Interviewer: What is the target?

Designer: The flagellar biosynthesis repressor FlbT from Ferrovibrio, or possibly one domain of it. The site is a largely helical surface.

Interviewer: The target sequence is: MEGGAVTTPPDAVPLIITLKAGEKFILNRAVLSLSKSASIVIENKASFLREKHIMKPEDVDTGAKRIYYYCQLAYLWDEQYDEYYAKAKDACMEFVKAAPSTHALIGNIGAALAQKDYFKLLKLARRLIEVERRLIDVGKKPVSDSAERT

Our starting minibinder is: MEFSKEEFLKVFGKNRGLTEEEFEEAVKDGSKSLKLIFYLFDKGKFTKKELKLIIAFTKYVQKLQ

Structure prediction before any mutation:
């Protein structure tokens, strides 16, 4: 009876996470914080995001952040995976049209999403945000000449 | 090793019905190749072998651009 355990995915290797006092984090769908710094051990499959990696909807102001946000939703809301997969796919297709040099990274994001490899997925999507930031910076004109005096 | 078109077409032709004509259209640009990748994903979950081929494919198409 106890030996009939649910099949645990290989990527559910115990995960040890050190969290600061007061740092918010998501475990599954609960928003939590610790009153004192501690390490927690996630023993089986769960959704986990620490504060610095949580994308808030009001912060989604670029194409790469939109891809990250839908990937985050697919991760946190597995029952709605198909919806967020479709939205992430559409966002990826639109992004690569505007930034063809990101094709390989977007392809890797798509692969990770399709395999539900969420730690790799969100890491790649964060990399895309950084790549996007650099692309935007390269295309900028001198700010003082282009901006109003305000 | 580098990307093998023959192995890609053999695997995805057998498993997912990919034609050479669809492959040749997909490698024309990143948007078309990504469309193919998601089309293949929609037909079912990838095996480890298929995933390795997809990753190699994305690098191959990027180098063509």
């Amino acid at each position: 009876m106890e030996g009939g355990a649910v099949t645990t995915p290989p990527d559910a290797v115990p995960l040890i996470i050190t969290l600061k006092a007061g740092e918010k984090f998501i475990l599954n769908r609960a928003v939590l914080s610790l009153s004192k710094s501690a390490s927690i051990v996630i023993e089986n499959k769960a959704s986990f995001l620490r504060e610095k990696h949580i994308m808030k909807p009001e912060d989604v102001d670029t194409g790469a952040k939109r891809i990250y946000y839908y990937c985050q939703l697919a991760y946190l809301w597995d029952e709605q995976y198909d919806e967020y997969y479709a939205k992430a796919k559409d966002a990826c297709m639109e992004f690569v049209k505007a930034a063809p040099s990101t094709h390989a990274l977007i392809g890797n994001i798509g692969a990770a999403l399709a395999q539900k490899d969420y730690f790799k997925l969100l890491k790649l999507a964060r990399r895309l945000i950084e790549v996007e930031r650099r692309l935007i910076d390269v295309g900028k004109k001198p700010v003082s000449d282009s901006a109003e005096r305000t | 090793m580098e990307f093998s078109k023959e192995e890609f077409l053999k695997v995805f032709g057998k498993n997912r019905g990919l034609t050479e004509e669809e492959f040749e259209e997909a490698v024309k640009d990143g948007s078309k190749s990504l469309k193919l990748i998601f089309y293949l994903f929609d037909k079912g979950k990838f095996t480890k072998k298929e995933l390795k081929l997809i990753i190699a494919f994305t690098k191959y198409v990027q180098k063509l651009q």

How do they meet?

Designer: Through the binder's third and fourth helices. All structures and binding effects here are computed, not measured.

Interviewer: How does the mutant with leucine 34 to phenylalanine and glutamine 62 to isoleucine compare with the starting binder?

Designer: It is predicted to bind worse. Leu34 nestles against the target's Cys92, Met93, Val96 and Ile106, while Gln62 hydrogen-bonds to target backbone. The mutant has no reliable pose, and either mutation could be responsible.

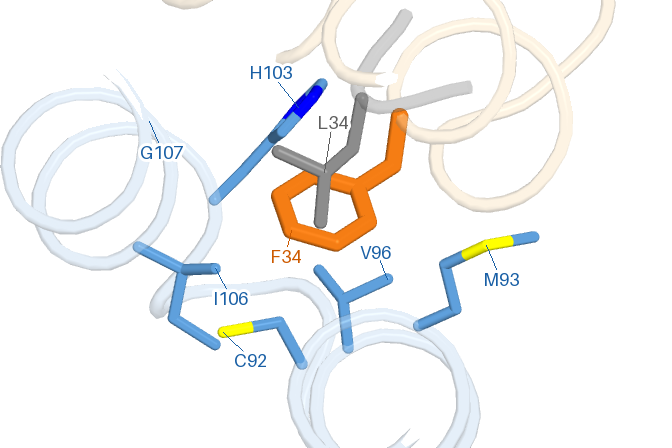
Leucine 34 to phenylalanine near target Cys92 and Val96, with the old side chain gray, the new orange and the target blue. Each close-up shows one of several predicted models, with close polar atoms joined by dashes; a bond that most other predictions lack is treated as absent in the text.

Interviewer: Would binding stay the same with serine 33 to leucine and leucine 34 to tryptophan?

Designer: No, predicted binding decreases. Leucine cannot make Ser33's hydrogen bond to target His103, and tryptophan may crowd the hydrophobic patch, though the new contacts are uncertain.

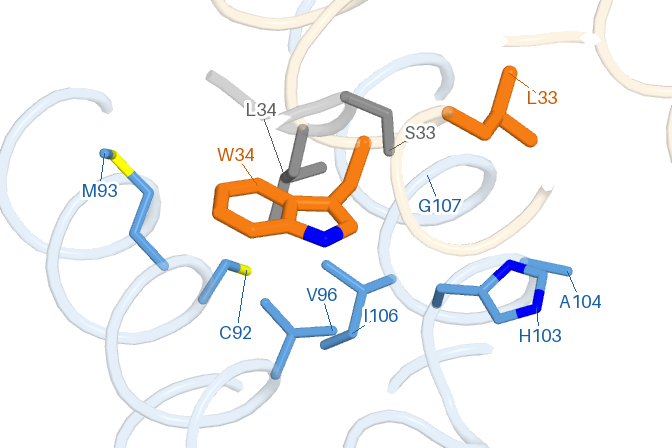
Serine 33 to leucine and leucine 34 to tryptophan, near target Val96 and His103.

Interviewer: How do leucine 34 to valine and phenylalanine 46 to asparagine alter recognition?

Designer: Predicted recognition is about unchanged, so neither is kept. Val34 retains target Val96 and Ile106, trading Cys92 and Met93 for His103. Phe46 only grazes target Gln115, so there seems little to lose.

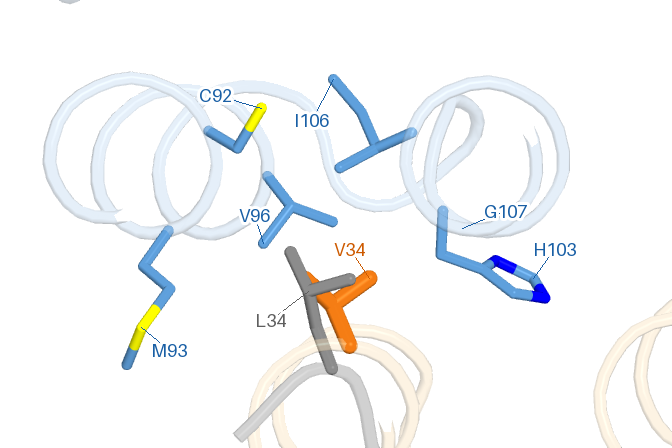
Leucine 34 to valine, near target Val96, His103 and Ile106.

Interviewer: How does the binder fare with phenylalanine 41 to glutamate and leucine 51 to valine?

Designer: Modelled binding is worse, with no dependable pose. Phe41 covers target Gly110, Ala111 and Ala114, a nonpolar stretch that probably suits a charge poorly. Leu51 makes little contact, but its effect isn't separated.

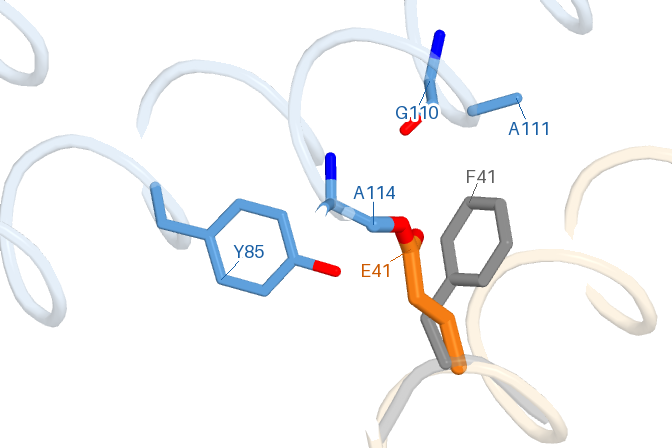
Phenylalanine 41 to glutamate, near target Gly110, Ala111 and Ala114.

Interviewer: Would binding hold steady with phenylalanine 46 to histidine and valine 61 to leucine?

Designer: No, it is expected to fall. Val61 rests against target His103, where leucine may fit less well, but without a trustworthy pose the cause stays open.

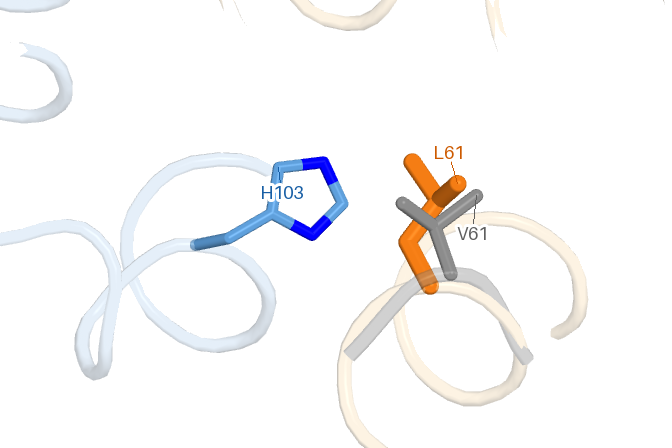
Valine 61 to leucine, overlaid on the earlier pose beside target His103.

Interviewer: What happens to recognition with phenylalanine 46 to histidine and glutamine 62 to aspartate?

Designer: It worsens in the prediction, and placement is uncertain. Aspartate is shorter and cannot donate hydrogen bonds, so it may lose Gln62's links to the backbone of target Ser101 and Ala104. His46, common to both mutants, could also contribute.

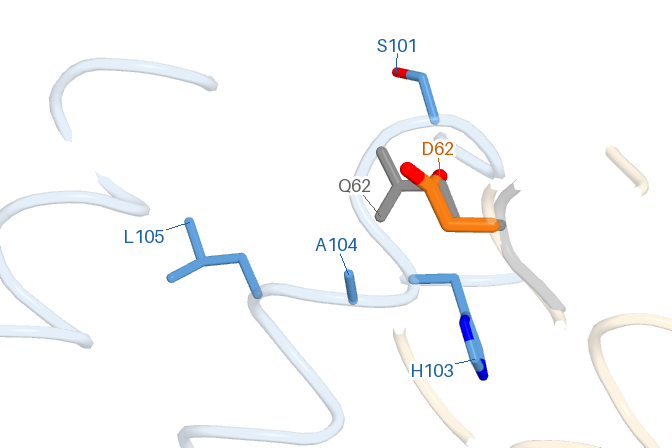
Glutamine 62 to aspartate, overlaid on the earlier pose beside target Ser101 and Ala104.

Interviewer: How does threonine 58 to valine compare with the running best?

Designer: It is predicted to bind worse, without a clear pose. Thr58 touches target His103 and Ala104, with a backbone hydrogen bond to His103. Valine is similar in size, which suggests that polarity matters here.

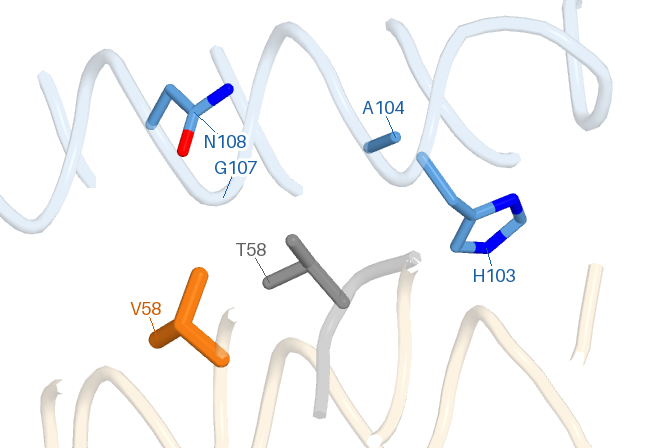
Threonine 58 to valine, near target His103 and Ala104.

Interviewer: If serine 31 to glycine were the only difference, would binding remain the same?

Designer: Yes, roughly, as modelled. Ser31 only brushes target Met93, Val96 and Lys97, and glycine still brushes the first two. The start remains the running best.

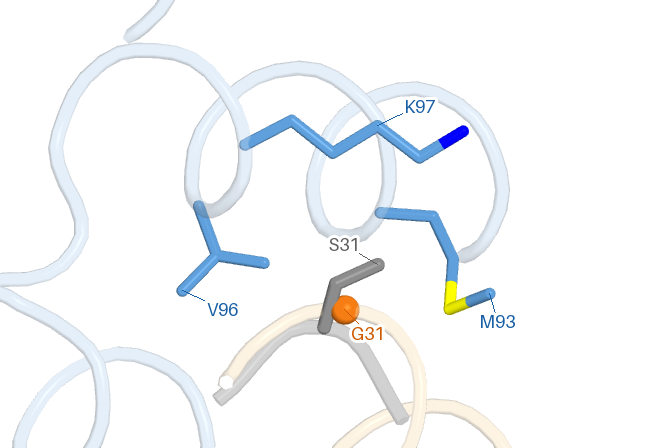
Serine 31 to glycine, near target Met93, Val96 and Lys97.

Interviewer: How does phenylalanine 38 to methionine affect recognition?

Designer: Predicted recognition worsens. The ring lies against target Tyr85, Lys89, Cys92 and Gly110. Methionine gives no reliable pose, perhaps because a flexible chain cannot replace that broad, flat surface.

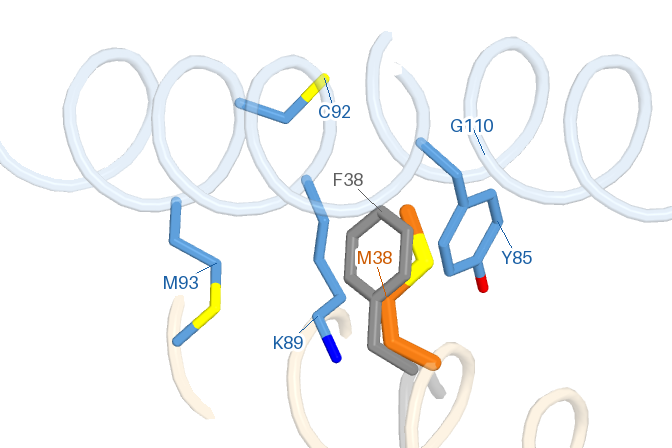
Phenylalanine 38 to methionine, near target Tyr85, Lys89 and Cys92.

Interviewer: Following phenylalanine 41 to glycine, how does the binder compare?

Designer: It is predicted to bind far better, and becomes the running best. Glycine gives up the ring's contacts and merely grazes target Ala114, but binder Ile37, Phe38 and Phe46 gain packing against target Ala111, Leu113 and Gln115, respectively. Removing the side chain probably lets the neighbours settle in, which glutamate would not allow.

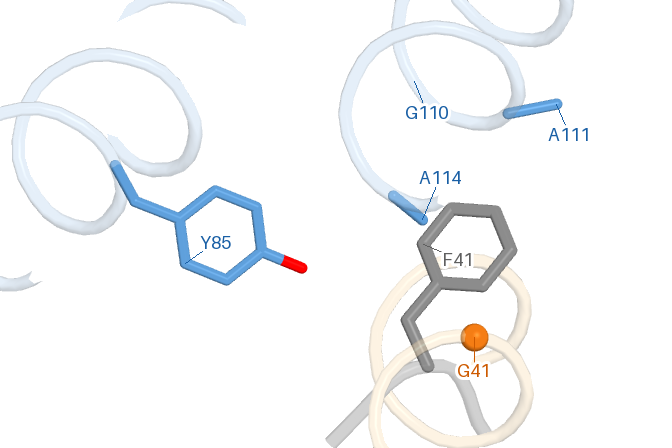
Phenylalanine 41 to glycine, near target Gly110, Ala111 and Ala114.

Interviewer: Would adding aspartate 42 to serine and threonine 58 to glutamine leave binding the same?

Designer: No, predicted binding increases, and both are kept. Ser42 gives up a salt bridge to target Lys89 but lies against Tyr85, with a backbone hydrogen bond. Gln58, polar like threonine, hydrogen-bonds to the backbone of target Ala104 as well as His103. Binder Lys45 and Phe46 gain packing, while Ser33 loses its hydrogen bond. Neither mutation can take sole credit.

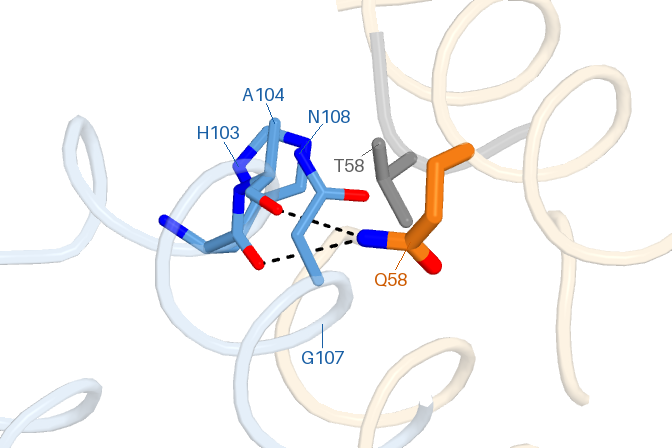
Threonine 58 to glutamine, near target His103, Ala104 and Gly107.

Interviewer: What does glycine 30 to proline do to recognition?

Designer: Little changes in the prediction, so it is set aside. Proline makes fuller contact with target His103, while binder Leu34 gains His103 and loses Cys92.

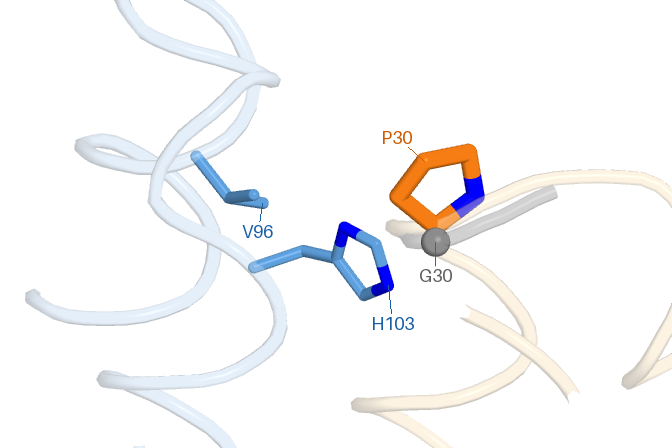
Glycine 30 to proline, near target Val96 and His103.

Interviewer: How does glycine 30 to proline fare together with leucine 34 to valine?

Designer: This mutant is predicted to bind better, and becomes the running best. Pro30 meets target Pro100 and His103, while Val34 leaves Cys92 and Met93 for His103, keeping Val96 and Ile106. Since proline alone is neutral, valine seems to help in this setting, perhaps by allowing a closer fit.

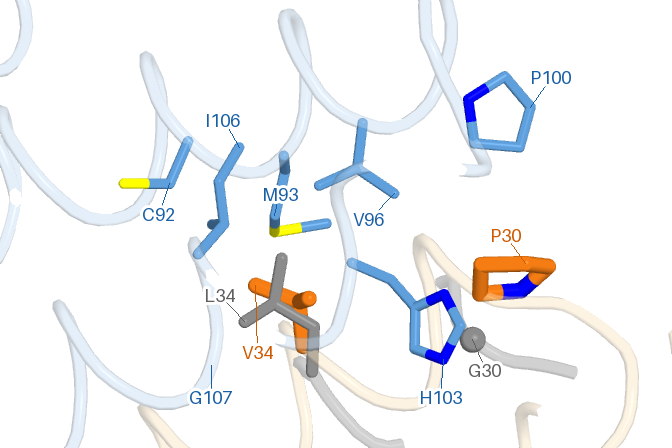
Glycine 30 to proline and leucine 34 to valine, near target Val96, Pro100 and His103.

Interviewer: Would binding be unchanged by phenylalanine 38 to lysine?

Designer: No, predicted binding drops sharply, leaving no credible pose. The ring now also touches target Ala88. Lysine presumably sacrifices that packing and brings a positive charge near target Lys89.

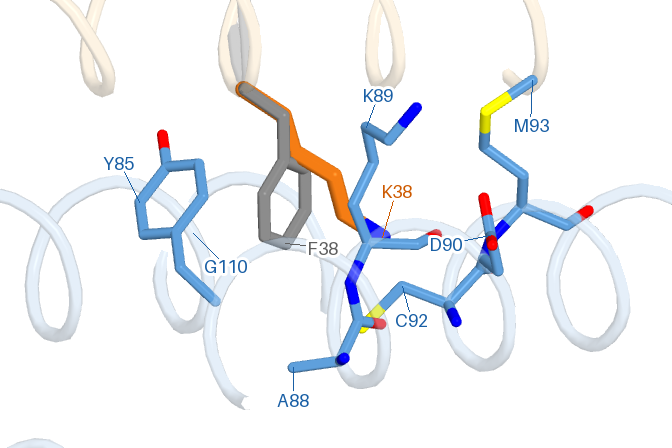
Phenylalanine 38 to lysine, overlaid on the earlier pose beside target Tyr85, Ala88 and Lys89.

Interviewer: How do serine 31 to alanine and phenylalanine 46 to isoleucine change recognition?

Designer: Modelled recognition worsens. Ser31 now hydrogen-bonds to the backbone of target Met93, and alanine loses that bond. Phe46 spans target Ala111, Ala114 and Gln115, whereas isoleucine keeps only Ala114. Either loss could matter.

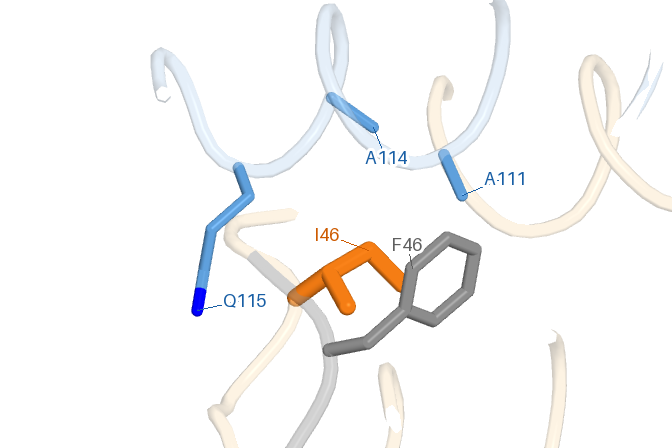
Phenylalanine 46 to isoleucine, near target Ala111, Ala114 and Gln115.

Interviewer: How does the binder compare after proline 30 to phenylalanine and lysine 35 to glutamate?

Designer: It is expected to bind comparably, and neither is kept. Phe30 preserves contact with target Pro100 and His103, and residue 35 still touches target Met93 despite its reversed charge.

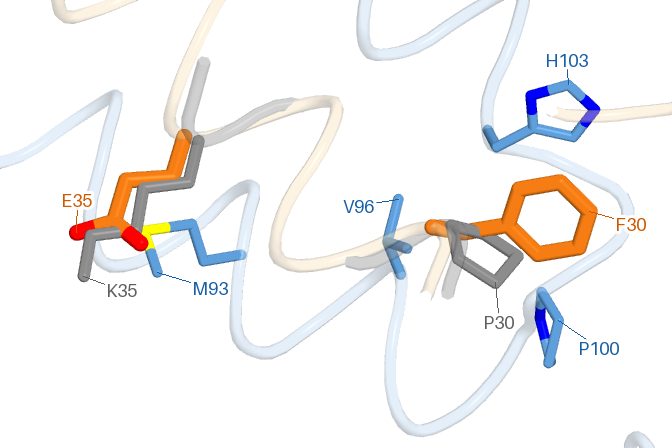
Proline 30 to phenylalanine and lysine 35 to glutamate, near target Met93, Pro100 and His103.

Interviewer: Would binding stay level with proline 30 to phenylalanine and valine 34 to lysine?

Designer: No, it is predicted to be far weaker, with no dependable pose. Phe30 is tolerated in the previous mutant, so suspicion falls on Lys34, whose charge would face the target's hydrophobic Val96 and Ile106.

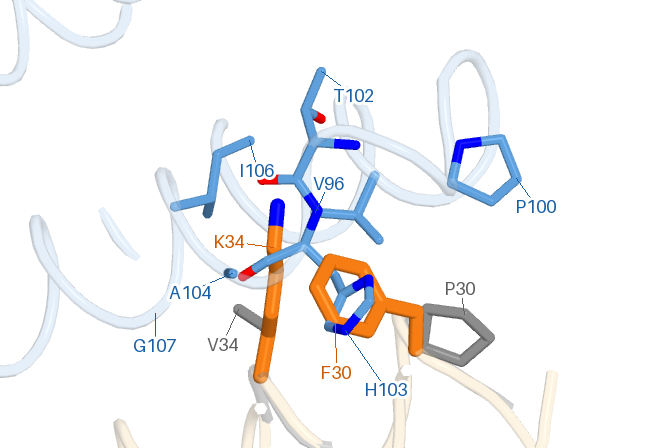
Proline 30 to phenylalanine and valine 34 to lysine, overlaid on the earlier pose beside target Val96, Pro100 and Ile106.

Interviewer: Which design is best overall?

Designer: The one carrying Pro30, Val34, Gly41, Ser42 and Gln58, predicted to bind far better than the start: MEFSKEEFLKVFGKNRGLTEEEFEEAVKDPSKSVKLIFYLGSKGKFTKKELKLIIAFQKYVQKLQ

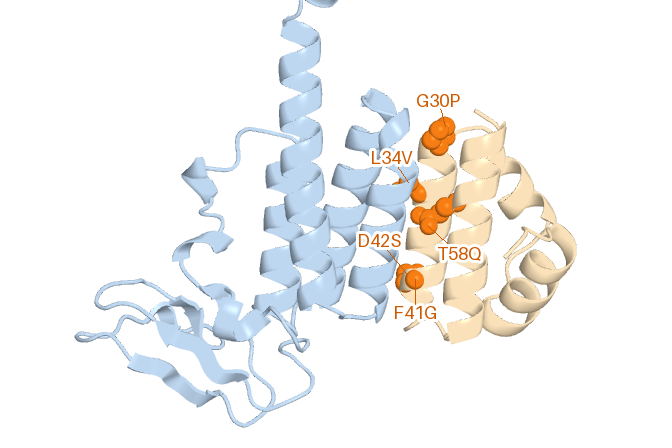
The final complex, with the target pale blue, the binder pale orange and side chains that differ from the start as orange spheres.

Interviewer: What does this target want from a binder?

Designer: The predictions favor an aromatic ring at binder position 38, against target Tyr85, Lys89 and Cys92, a compact hydrophobic residue at 34, against Val96 and Ile106, and glycine at 41. Proline or phenylalanine at 30 can cover target Pro100 and His103.

Around that core, they favor Ser31 bonding to target backbone, Phe46 over target Ala111, Ala114 and Gln115, Ser42 beside target Tyr85, and Gln58 finally bonding to target Ala104 and Asn108, although the evidence for these comes from paired mutations. They argue against lysine or methionine at 38 and valine at 58, and probably against large rings or lysine at 34 and bulk or charge at 41.